Stepwise substitution in a 65-residue minibinder against a RuvABC endonuclease subunit

The surface covered by the binder combines the edge of a β-sheet with a neighbouring helix and several loops. Much of it is nonpolar, with aromatic and aliphatic side chains exposed, but arginines and acidic residues are scattered through it. It belongs to the Holliday junction resolvasome RuvABC endonuclease subunit from Pseudonocardiaceae, a member of the family that cuts Holliday junctions during DNA recombination. Structures and binding outcomes alike were computed here, and nothing was measured.

Target sequence: MIRVVCGLDLSLAKTGVAHIESATGNVWVLNTYRVTTPPHPKGDTRALRDRMAYIRSSCSIAAEHCQLVVLEGPSFASVGSSSKDLMGLWWLVYDRLIRDHRVLVVPPSTLKKWATGKGNAGKQQVGIGVYRAFPREVWGLDLERCDDNQVDAVGLAGIGAQVLDLGAPIESTKYRTDVVSGLRLPEEVAA
Starting binder sequence: MTPYERLVAFIRRLAESFDILEMHAEYKGGTINVKLRLNSKDPDFDPDYPPIEIEINQPVKEFES

Predicted complex (target, then binder):
Amino acid sequence: MIRVVCGLDLSLAKTGVAHIESATGNVWVLNTYRVTTPPHPKGDTRALRDRMAYIRSSCSIAAEHCQLVVLEGPSFASVGSSSKDLMGLWWLVYDRLIRDHRVLVVPPSTLKKWATGKGNAGKQQVGIGVYRAFPREVWGLDLERCDDNQVDAVGLAGIGAQVLDLGAPIESTKYRTDVVSGLRLPEEVAA
Amino acid sequence: MTPYERLVAFIRRLAESFDILEMHAEYKGGTINVKLRLNSKDPDFDPDYPPIEIEINQPVKEFES
Repeated sequence: MIRVVCGLDLSLAKTGVAHIESATGNVWVLNTYRVTTPPHPKGDTRALRDRMAYIRSSCSIAAEHCQLVVLEGPSFASVGSSSKDLMGLWWLVYDRLIRDHRVLVVPPSTLKKWATGKGNAGKQQVGIGVYRAFPREVWGLDLERCDDNQVDAVGLAGIGAQVLDLGAPIESTKYRTDVVSGLRLPEEVAA
Repeated sequence: MTPYERLVAFIRRLAESFDILEMHAEYKGGTINVKLRLNSKDPDFDPDYPPIEIEINQPVKEFES
């Protein structure tokens, strides 16, 4: 049975997805996707629904055959109408995923702490931290070709791999093990 | 099993749910980048909502021994 972990960082415009899996033996595969949706017309709820349904469908496909899905939690400091739509998208995707998958929700500050040791790190610092966690000579991923949401998704997938204790060759540091030790696997989904 | 085979399988899975309108693939620096433009096959979607894009970055091992 192949073991796959999926990291998801939801965005109306550019959702980031990453997969980590153990191939044969000690070979490890990492990839990342970006799902870009065009803006919906202001006030057009049908277009917004279609936009969200595209994202939900893409996430459902990304989650197929995954042992664990790691979903970034919503920010508590969000304001404005776009944050309301993102919260709706988040629950729509979460509701779909938990029917068939174990879903681990990781707050943004927890991802930042895992990546850098600091819960309030900036985007560039988080990117560097994720890059260091996934040495290119082992994983082959060029994070310079990835946007911030893809980088976050890779970090989320890395957390999931460590929570599952898969033995993935992610750089070991105290602040990463401290974060992982504080997380709990969700209950397995009944078949 | 290989990263390439998994990329192909993922694209095939996308094609079950979406019509692939455009596909561009590029190999650079040990990574295959695939950019897709997609429409939903679900007839309940508004035909006026434009296609989405999925861009995949798949690192691969060296192609030859």

The binder's third strand, residues 52 to 59, paired with the target strand around Thr32, Arg34 and Thr36. Its first helix lay over target Val29, Tyr33 and Ile61, with Arg6 and Arg13 forming salt bridges to target Glu21 and Glu64. A loop placed binder Phe45 and Tyr49 against the target helix that carries Asp50, Ala53 and Tyr54. Each step below made two substitutions in the working design, which changed only when a step scored above it.

The first step combined Glu26 to Asp, on strand 1, with Asn57 to His, on strand 3. The pair scored far below the starting design and was dropped. Glu26 had no steady target contact, whereas Asn57 paired through its backbone with target Thr32 and also packed against it. The model gave no reliable placement for either new residue, so the contacts cannot explain the drop.

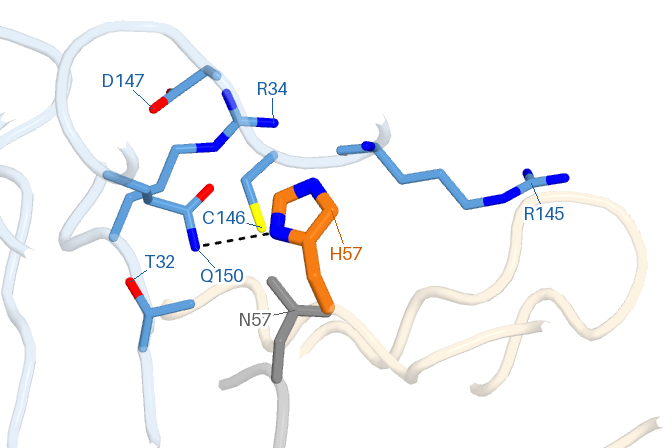
Close-up of Asn57 to His, with the old side chain gray, the new one orange and the target's residues blue, including Thr32, Arg34 and Arg145. Each close-up shows one of several predicted models, with close polar atoms joined by dashes; only those that persist from model to model count as bonds in the text.

The second step changed Tyr49 to Met in the loop and Pro59 to Val at the end of strand 3. In the prediction it came out far behind, and the working design stayed as it was. Tyr49 had hydrogen-bonded through its side chain to the backbone of target Pro38 and packed on Pro38, Ala47, Asp50, Arg51 and Tyr54; Met49 kept only a slight touch on Ala47. Val59 gained a backbone pairing with target Thr32, but the whole pose shifted. Met lacks the hydroxyl and ring of Tyr, which may account for part of the loss.

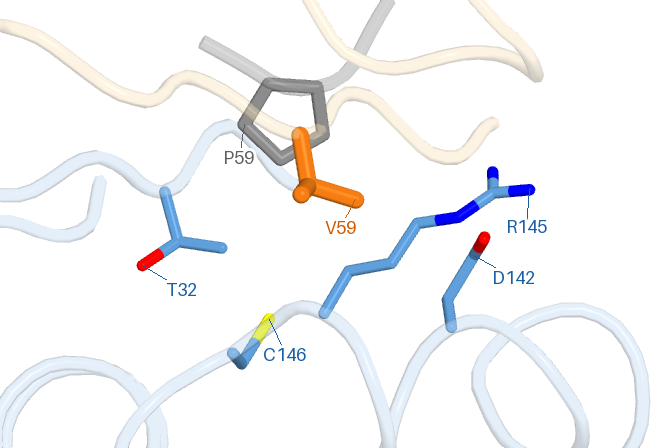
Close-up of Pro59 to Val, with the old binder laid onto the new pose and target Thr32, Asp142, Arg145 and Cys146 drawn.

Ser40 to Asp, on strand 2, and Glu53 to Gln, on strand 3, made up the third step. Binding was predicted to weaken greatly, and neither substitution was kept. Yet both residues held their contacts: position 40 its backbone hydrogen bond to target Tyr54 and its packing there, position 53 its backbone pairing with target Thr36. The contacts do not explain the result.

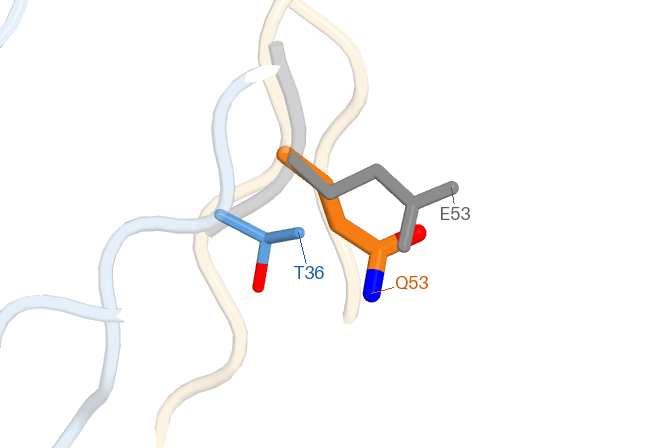
Close-up of Glu53 to Gln beside target Thr36.

The fourth step paired Lys28 to Ala, on strand 1, with Ser40 to Arg. It scored level with the working design, which was retained. Residue 28 made only a marginal contact with target Arg145 before and after, and Arg40 kept the backbone hydrogen bond and packing at target Tyr54. The unchanged contacts fit the unchanged score.

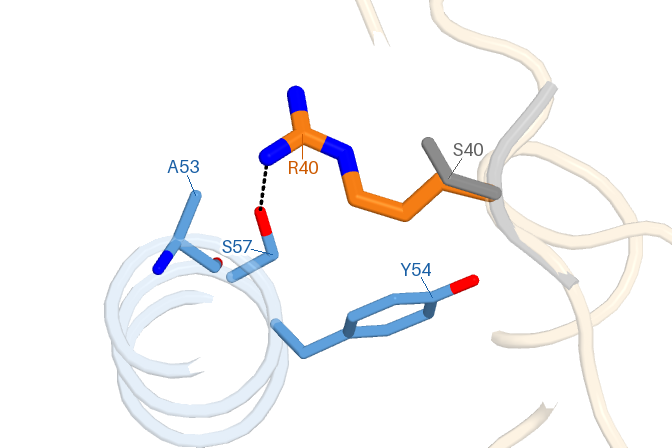
Close-up of Ser40 to Arg, with target Ala53, Tyr54 and Ser57 drawn.

In the fifth step, Leu38 on strand 2 became Phe and Ile56 on strand 3 became Tyr. The modelled interface deteriorated sharply, and both were discarded. Leu38 had made slight contact with target Tyr54, and Ile56 had packed on target Tyr33. Neither replacement could be placed with confidence, which leaves the cause open.

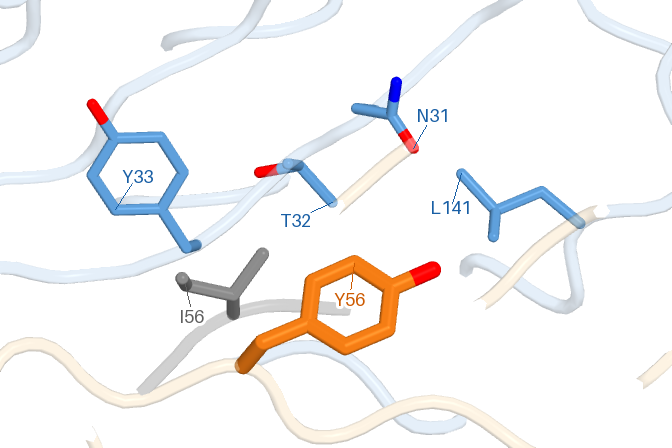
Close-up of Ile56 to Tyr, with target Asn31, Thr32, Tyr33 and Leu141 drawn.

The sixth step joined Phe45 to His, in the loop, with Glu55 to Leu, on strand 3. It underperformed the working design in silico by a wide margin and went no further. Phe45 had packed on target Asp50, Ala53 and Tyr54, of which His45 retained only Tyr54. Leu55 kept its backbone pairing with target Arg34 but lost the salt bridge, as an uncharged side chain must. That missing charge pair probably contributed, though the two effects cannot be separated.

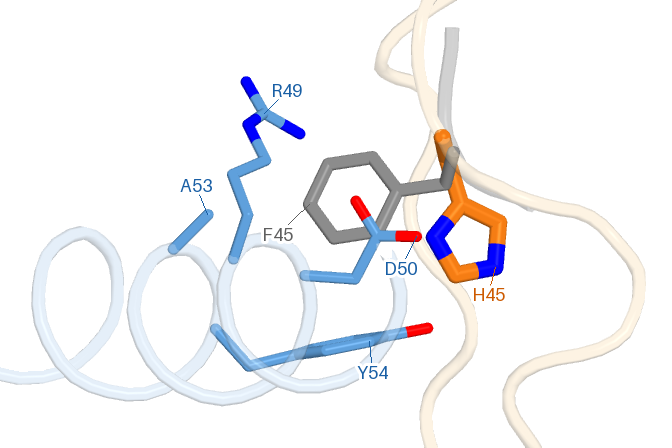
Close-up of Phe45 to His, with target Arg49, Asp50, Ala53 and Tyr54 drawn.

Asn33 to His, on strand 2, was joined in the seventh step by Glu53 to Gln, seen earlier beside Asp40. This pair outperformed the working design in silico and replaced it, so His33 and Gln53 were carried forward. Asn33 had made no steady contact, whereas His33 hydrogen-bonded to target Arg145 and packed on it, and binder Glu26 formed a salt bridge with the same arginine. Gln53 kept the backbone pairing with target Thr36. The new polar contacts at Arg145 are a plausible source of the gain, although Gln53 may have shared in it. Because Gln53 was acceptable here, suspicion for the third step's drop moves towards Asp40.

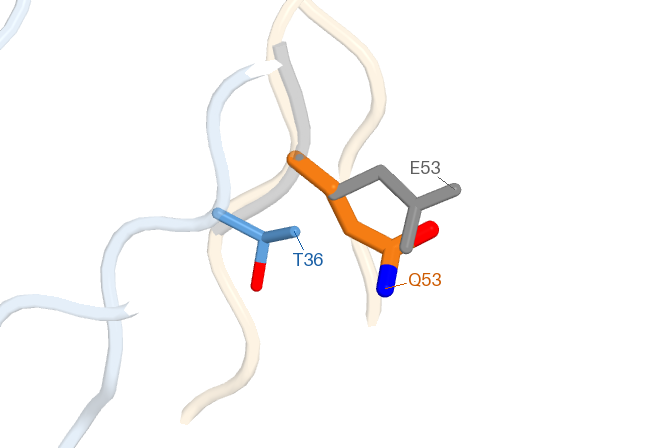
Close-up of Glu53 to Gln, with target Thr36 drawn.

The eighth step replaced Arg6, on helix 1, with Tyr and Tyr49 with Ile. Predicted binding fell far below that of the working design, which was left unaltered. Tyr6 still packed on target His19 and Glu21 and added Asn31, but the salt bridge to Glu21 was gone. Ile49 touched only target Asp50, losing the hydrogen bond and packing at Pro38. Tyr carries no positive charge to offer Glu21, a likely part of the cost.

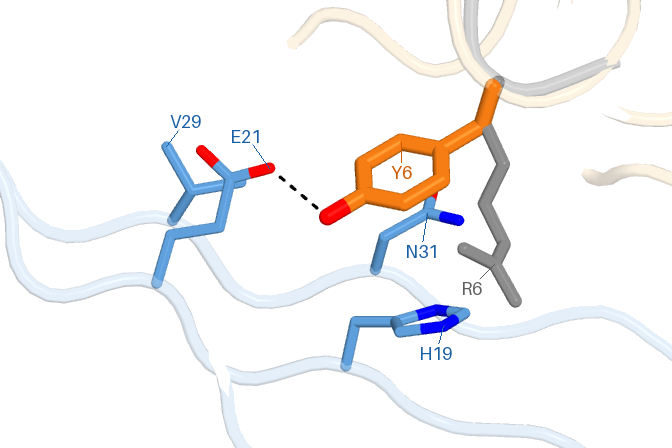
Close-up of Arg6 to Tyr, with the old binder laid onto the new pose and target His19, Glu21, Val29 and Asn31 drawn.

Lys28 to Asp and Phe45 to Lys formed the ninth step. It came out behind in the prediction, plainly though not drastically, and was not adopted. Asp28 formed a salt bridge with target Arg145, while His33 lost its hydrogen bond to that residue. Lys45 packed only on target Tyr54, without the former contacts to Asp50 and Ala53. A charged chain is probably a poor substitute for Phe against this partly nonpolar helix face.

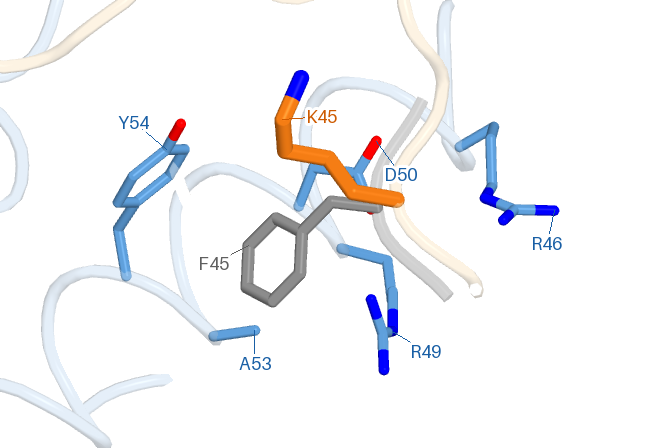
Close-up of Phe45 to Lys, with target Arg46, Arg49, Asp50, Ala53 and Tyr54 drawn.

The tenth step took Pro3, on helix 1, to Glu and Glu64, in the C-terminal loop, to Leu. Its score was indistinguishable from that of the working design, so no change was made. Glu3 still packed on target Val29, and residue 64 lacked a steady contact in both forms. Little was altered where the chains meet, which agrees with the flat result.

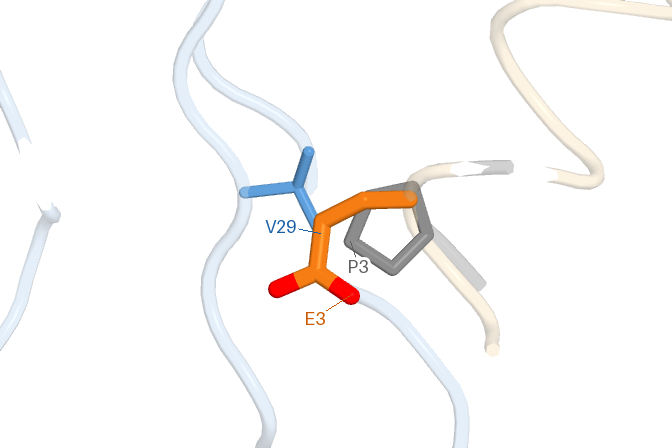
Close-up of Pro3 to Glu beside target Val29.

Tyr49 to Leu and Gln53 back to Glu were the substitutions of the eleventh step. The pair scored far below the working design, which kept Tyr49 and Gln53. Leu49 packed on target Asp50 alone. Glu53 lost its backbone pairing with target Thr36, and contacts elsewhere disappeared too, among them the salt bridge from binder Glu26 to target Arg145. Leu cannot replace the hydrogen bond made by the Tyr49 side chain, one probable factor among several.

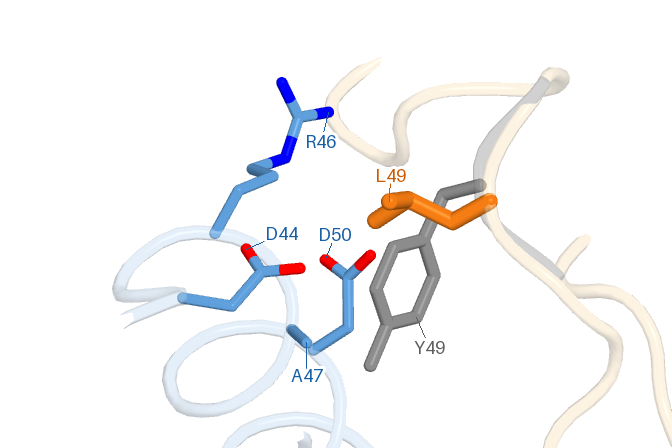
Close-up of Tyr49 to Leu, with the old binder laid onto the new pose and target Asp44, Arg46, Ala47 and Asp50 drawn.

The twelfth step placed Tyr at position 54 in place of Ile and Asp at position 55 in place of Glu, both on strand 3. The modelled interface improved, and both substitutions entered the working design. Binder Tyr54 kept the packing of Ile54 on target Tyr33 and Val35 and added a hydrogen bond to target Ser58. Asp55 preserved the backbone pairing, packing and salt bridge with target Arg34. The added hydrogen bond is the likeliest reason, but the step does not isolate it from Asp55.

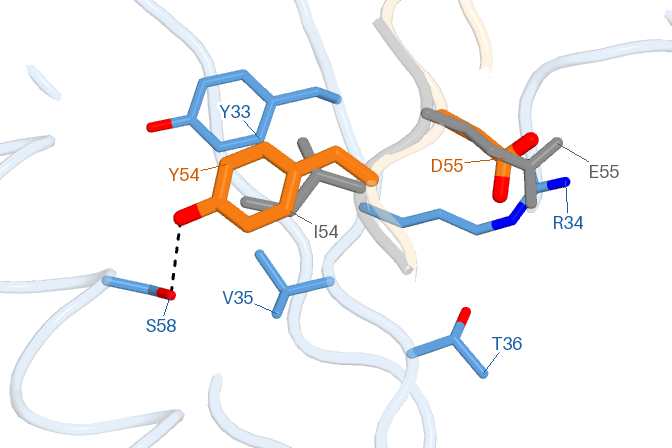
Close-up of Glu55 to Asp and Ile54 to Tyr, with target Tyr33, Arg34, Val35, Thr36 and Ser58 drawn.

For the thirteenth step, Phe45 became Ile and Ser65, at the C-terminus, became Ala. The prediction showed no real change, and the working design stood. Ile45 packed on target Asp50, Ala53 and Tyr54 just as Phe45 had, presumably because it is also nonpolar. Ala65 lost the hydrogen bonds that Ser65 had made with target Asn26, Trp28 and Gly167, apparently at little net cost.

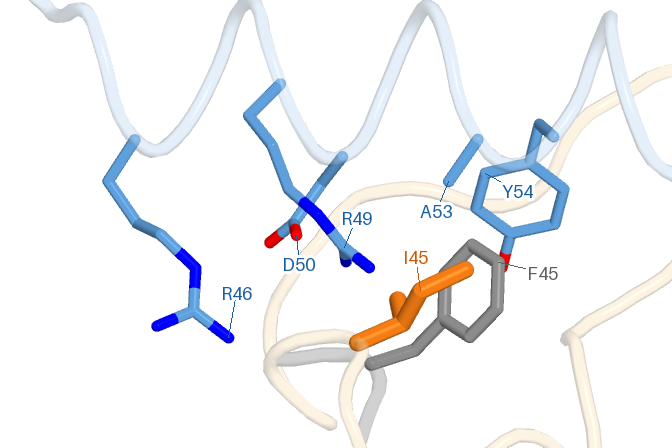
Close-up of Phe45 to Ile, with target Arg46, Arg49, Asp50, Ala53 and Tyr54 drawn.

The fourteenth step brought back Pro59 to Val, now with Phe63 to Arg in the C-terminal loop. Binding was predicted to weaken, and the pair was rejected. Val59 gained a backbone pairing with target Leu30 and packed on Gly140. Phe63, however, had paired through its backbone with target Trp28 and packed on Trp28, Val29, Leu30, Pro135, Val138 and Pro169; Arg63 had no steady contact. A charged side chain probably suits so nonpolar a patch badly.

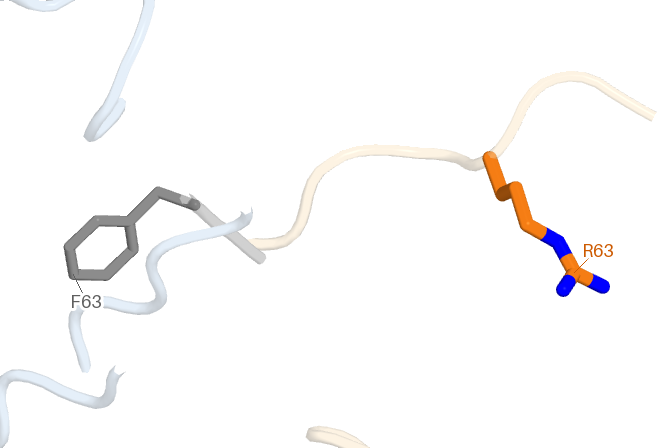
Close-up of Phe63 to Arg, with the old binder laid onto the new pose and no target residue close enough to be drawn.

Ser40 to Ala accompanied Tyr49 to Leu in the fifteenth step. The result scored below the working design, which remained in place. Ala40 retained the backbone hydrogen bond and packing at target Tyr54. Leu49 packed on target Asp50 and Tyr54 but gave up Pro38, Ala47 and Arg51, and Phe63 lost its contacts with target Trp28. Loss of the tyrosine's polar and aromatic contacts is the more probable cause, since position 40 hardly changed.

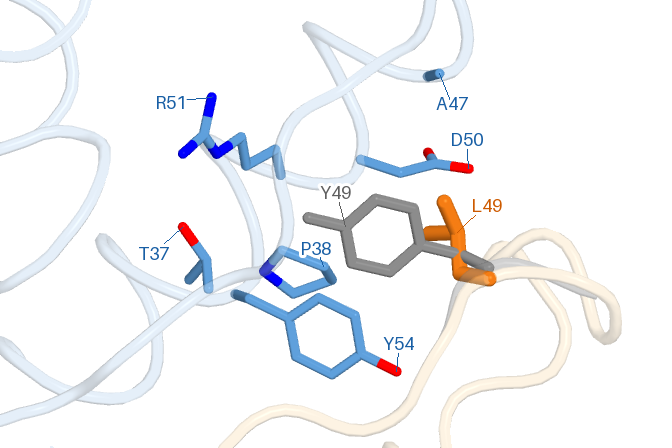
Close-up of Tyr49 to Leu, with target Thr37, Pro38, Ala47, Asp50, Arg51 and Tyr54 drawn.

The sixteenth step changed Arg6 to Glu and Ile52, on strand 3, to Val. It came out far behind in the prediction and was set aside. Val52 still packed on target Thr37 and Tyr54. Glu6 replaced a salt bridge to target Glu21 with two like charges side by side, and this repulsion is the probable main fault.

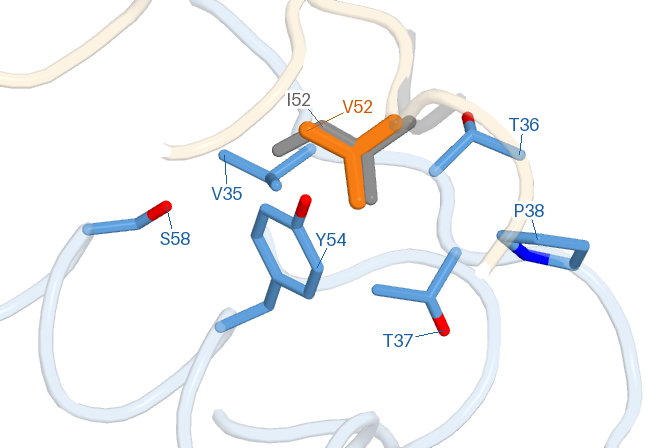
Close-up of Ile52 to Val, with target Val35, Thr36, Thr37, Pro38, Tyr54 and Ser58 drawn.

The best design overall was therefore the one reached at the twelfth step, which carries His33, Gln53, Tyr54 and Asp55 and is predicted to bind better than the starting design.

Final binder sequence: MTPYERLVAFIRRLAESFDILEMHAEYKGGTIHVKLRLNSKDPDFDPDYPPIQYDINQPVKEFES

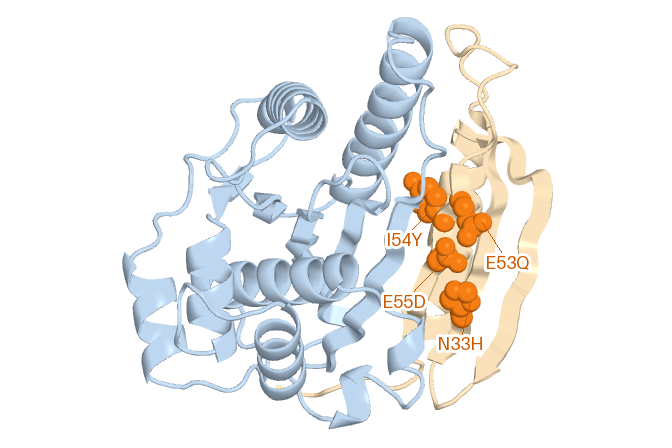
The whole final complex, with the target pale blue, the binder pale orange and the side chains that differ from the start shown as orange spheres.

Taken together, the predictions favor a binder that pairs its third strand with the target's edge strand and anchors both ends of that pairing with aromatic side chains. Position 49 calls for Tyr: Met, Ile and Leu each lost its contact with target Pro38 and scored lower, though always beside a second substitution. Position 45 favors a nonpolar side chain, since Phe and Ile scored alike while His and Lys fell behind in their pairs. Phe63 appears valuable against the patch around target Trp28 and Pro135, but its one replacement, Arg, was tested together with Val59.

Charge should complement the target. Arg6 suits target Glu21, and both Tyr and Glu there accompanied large predicted losses. An acidic residue at 55, either Glu or Asp, can pair with target Arg34, whereas Leu cannot. Tyr54 and His33 are favored for their polar contacts with target Ser58 and Arg145, with the reservation that each arrived with a partner, Asp55 and Gln53 respectively. Asp at position 40 is best avoided on present evidence, although no contact explains why. Positions 3 and 64 look tolerant, as does Ala at 28 or 65, so they offer room for change more than a route to stronger predicted binding.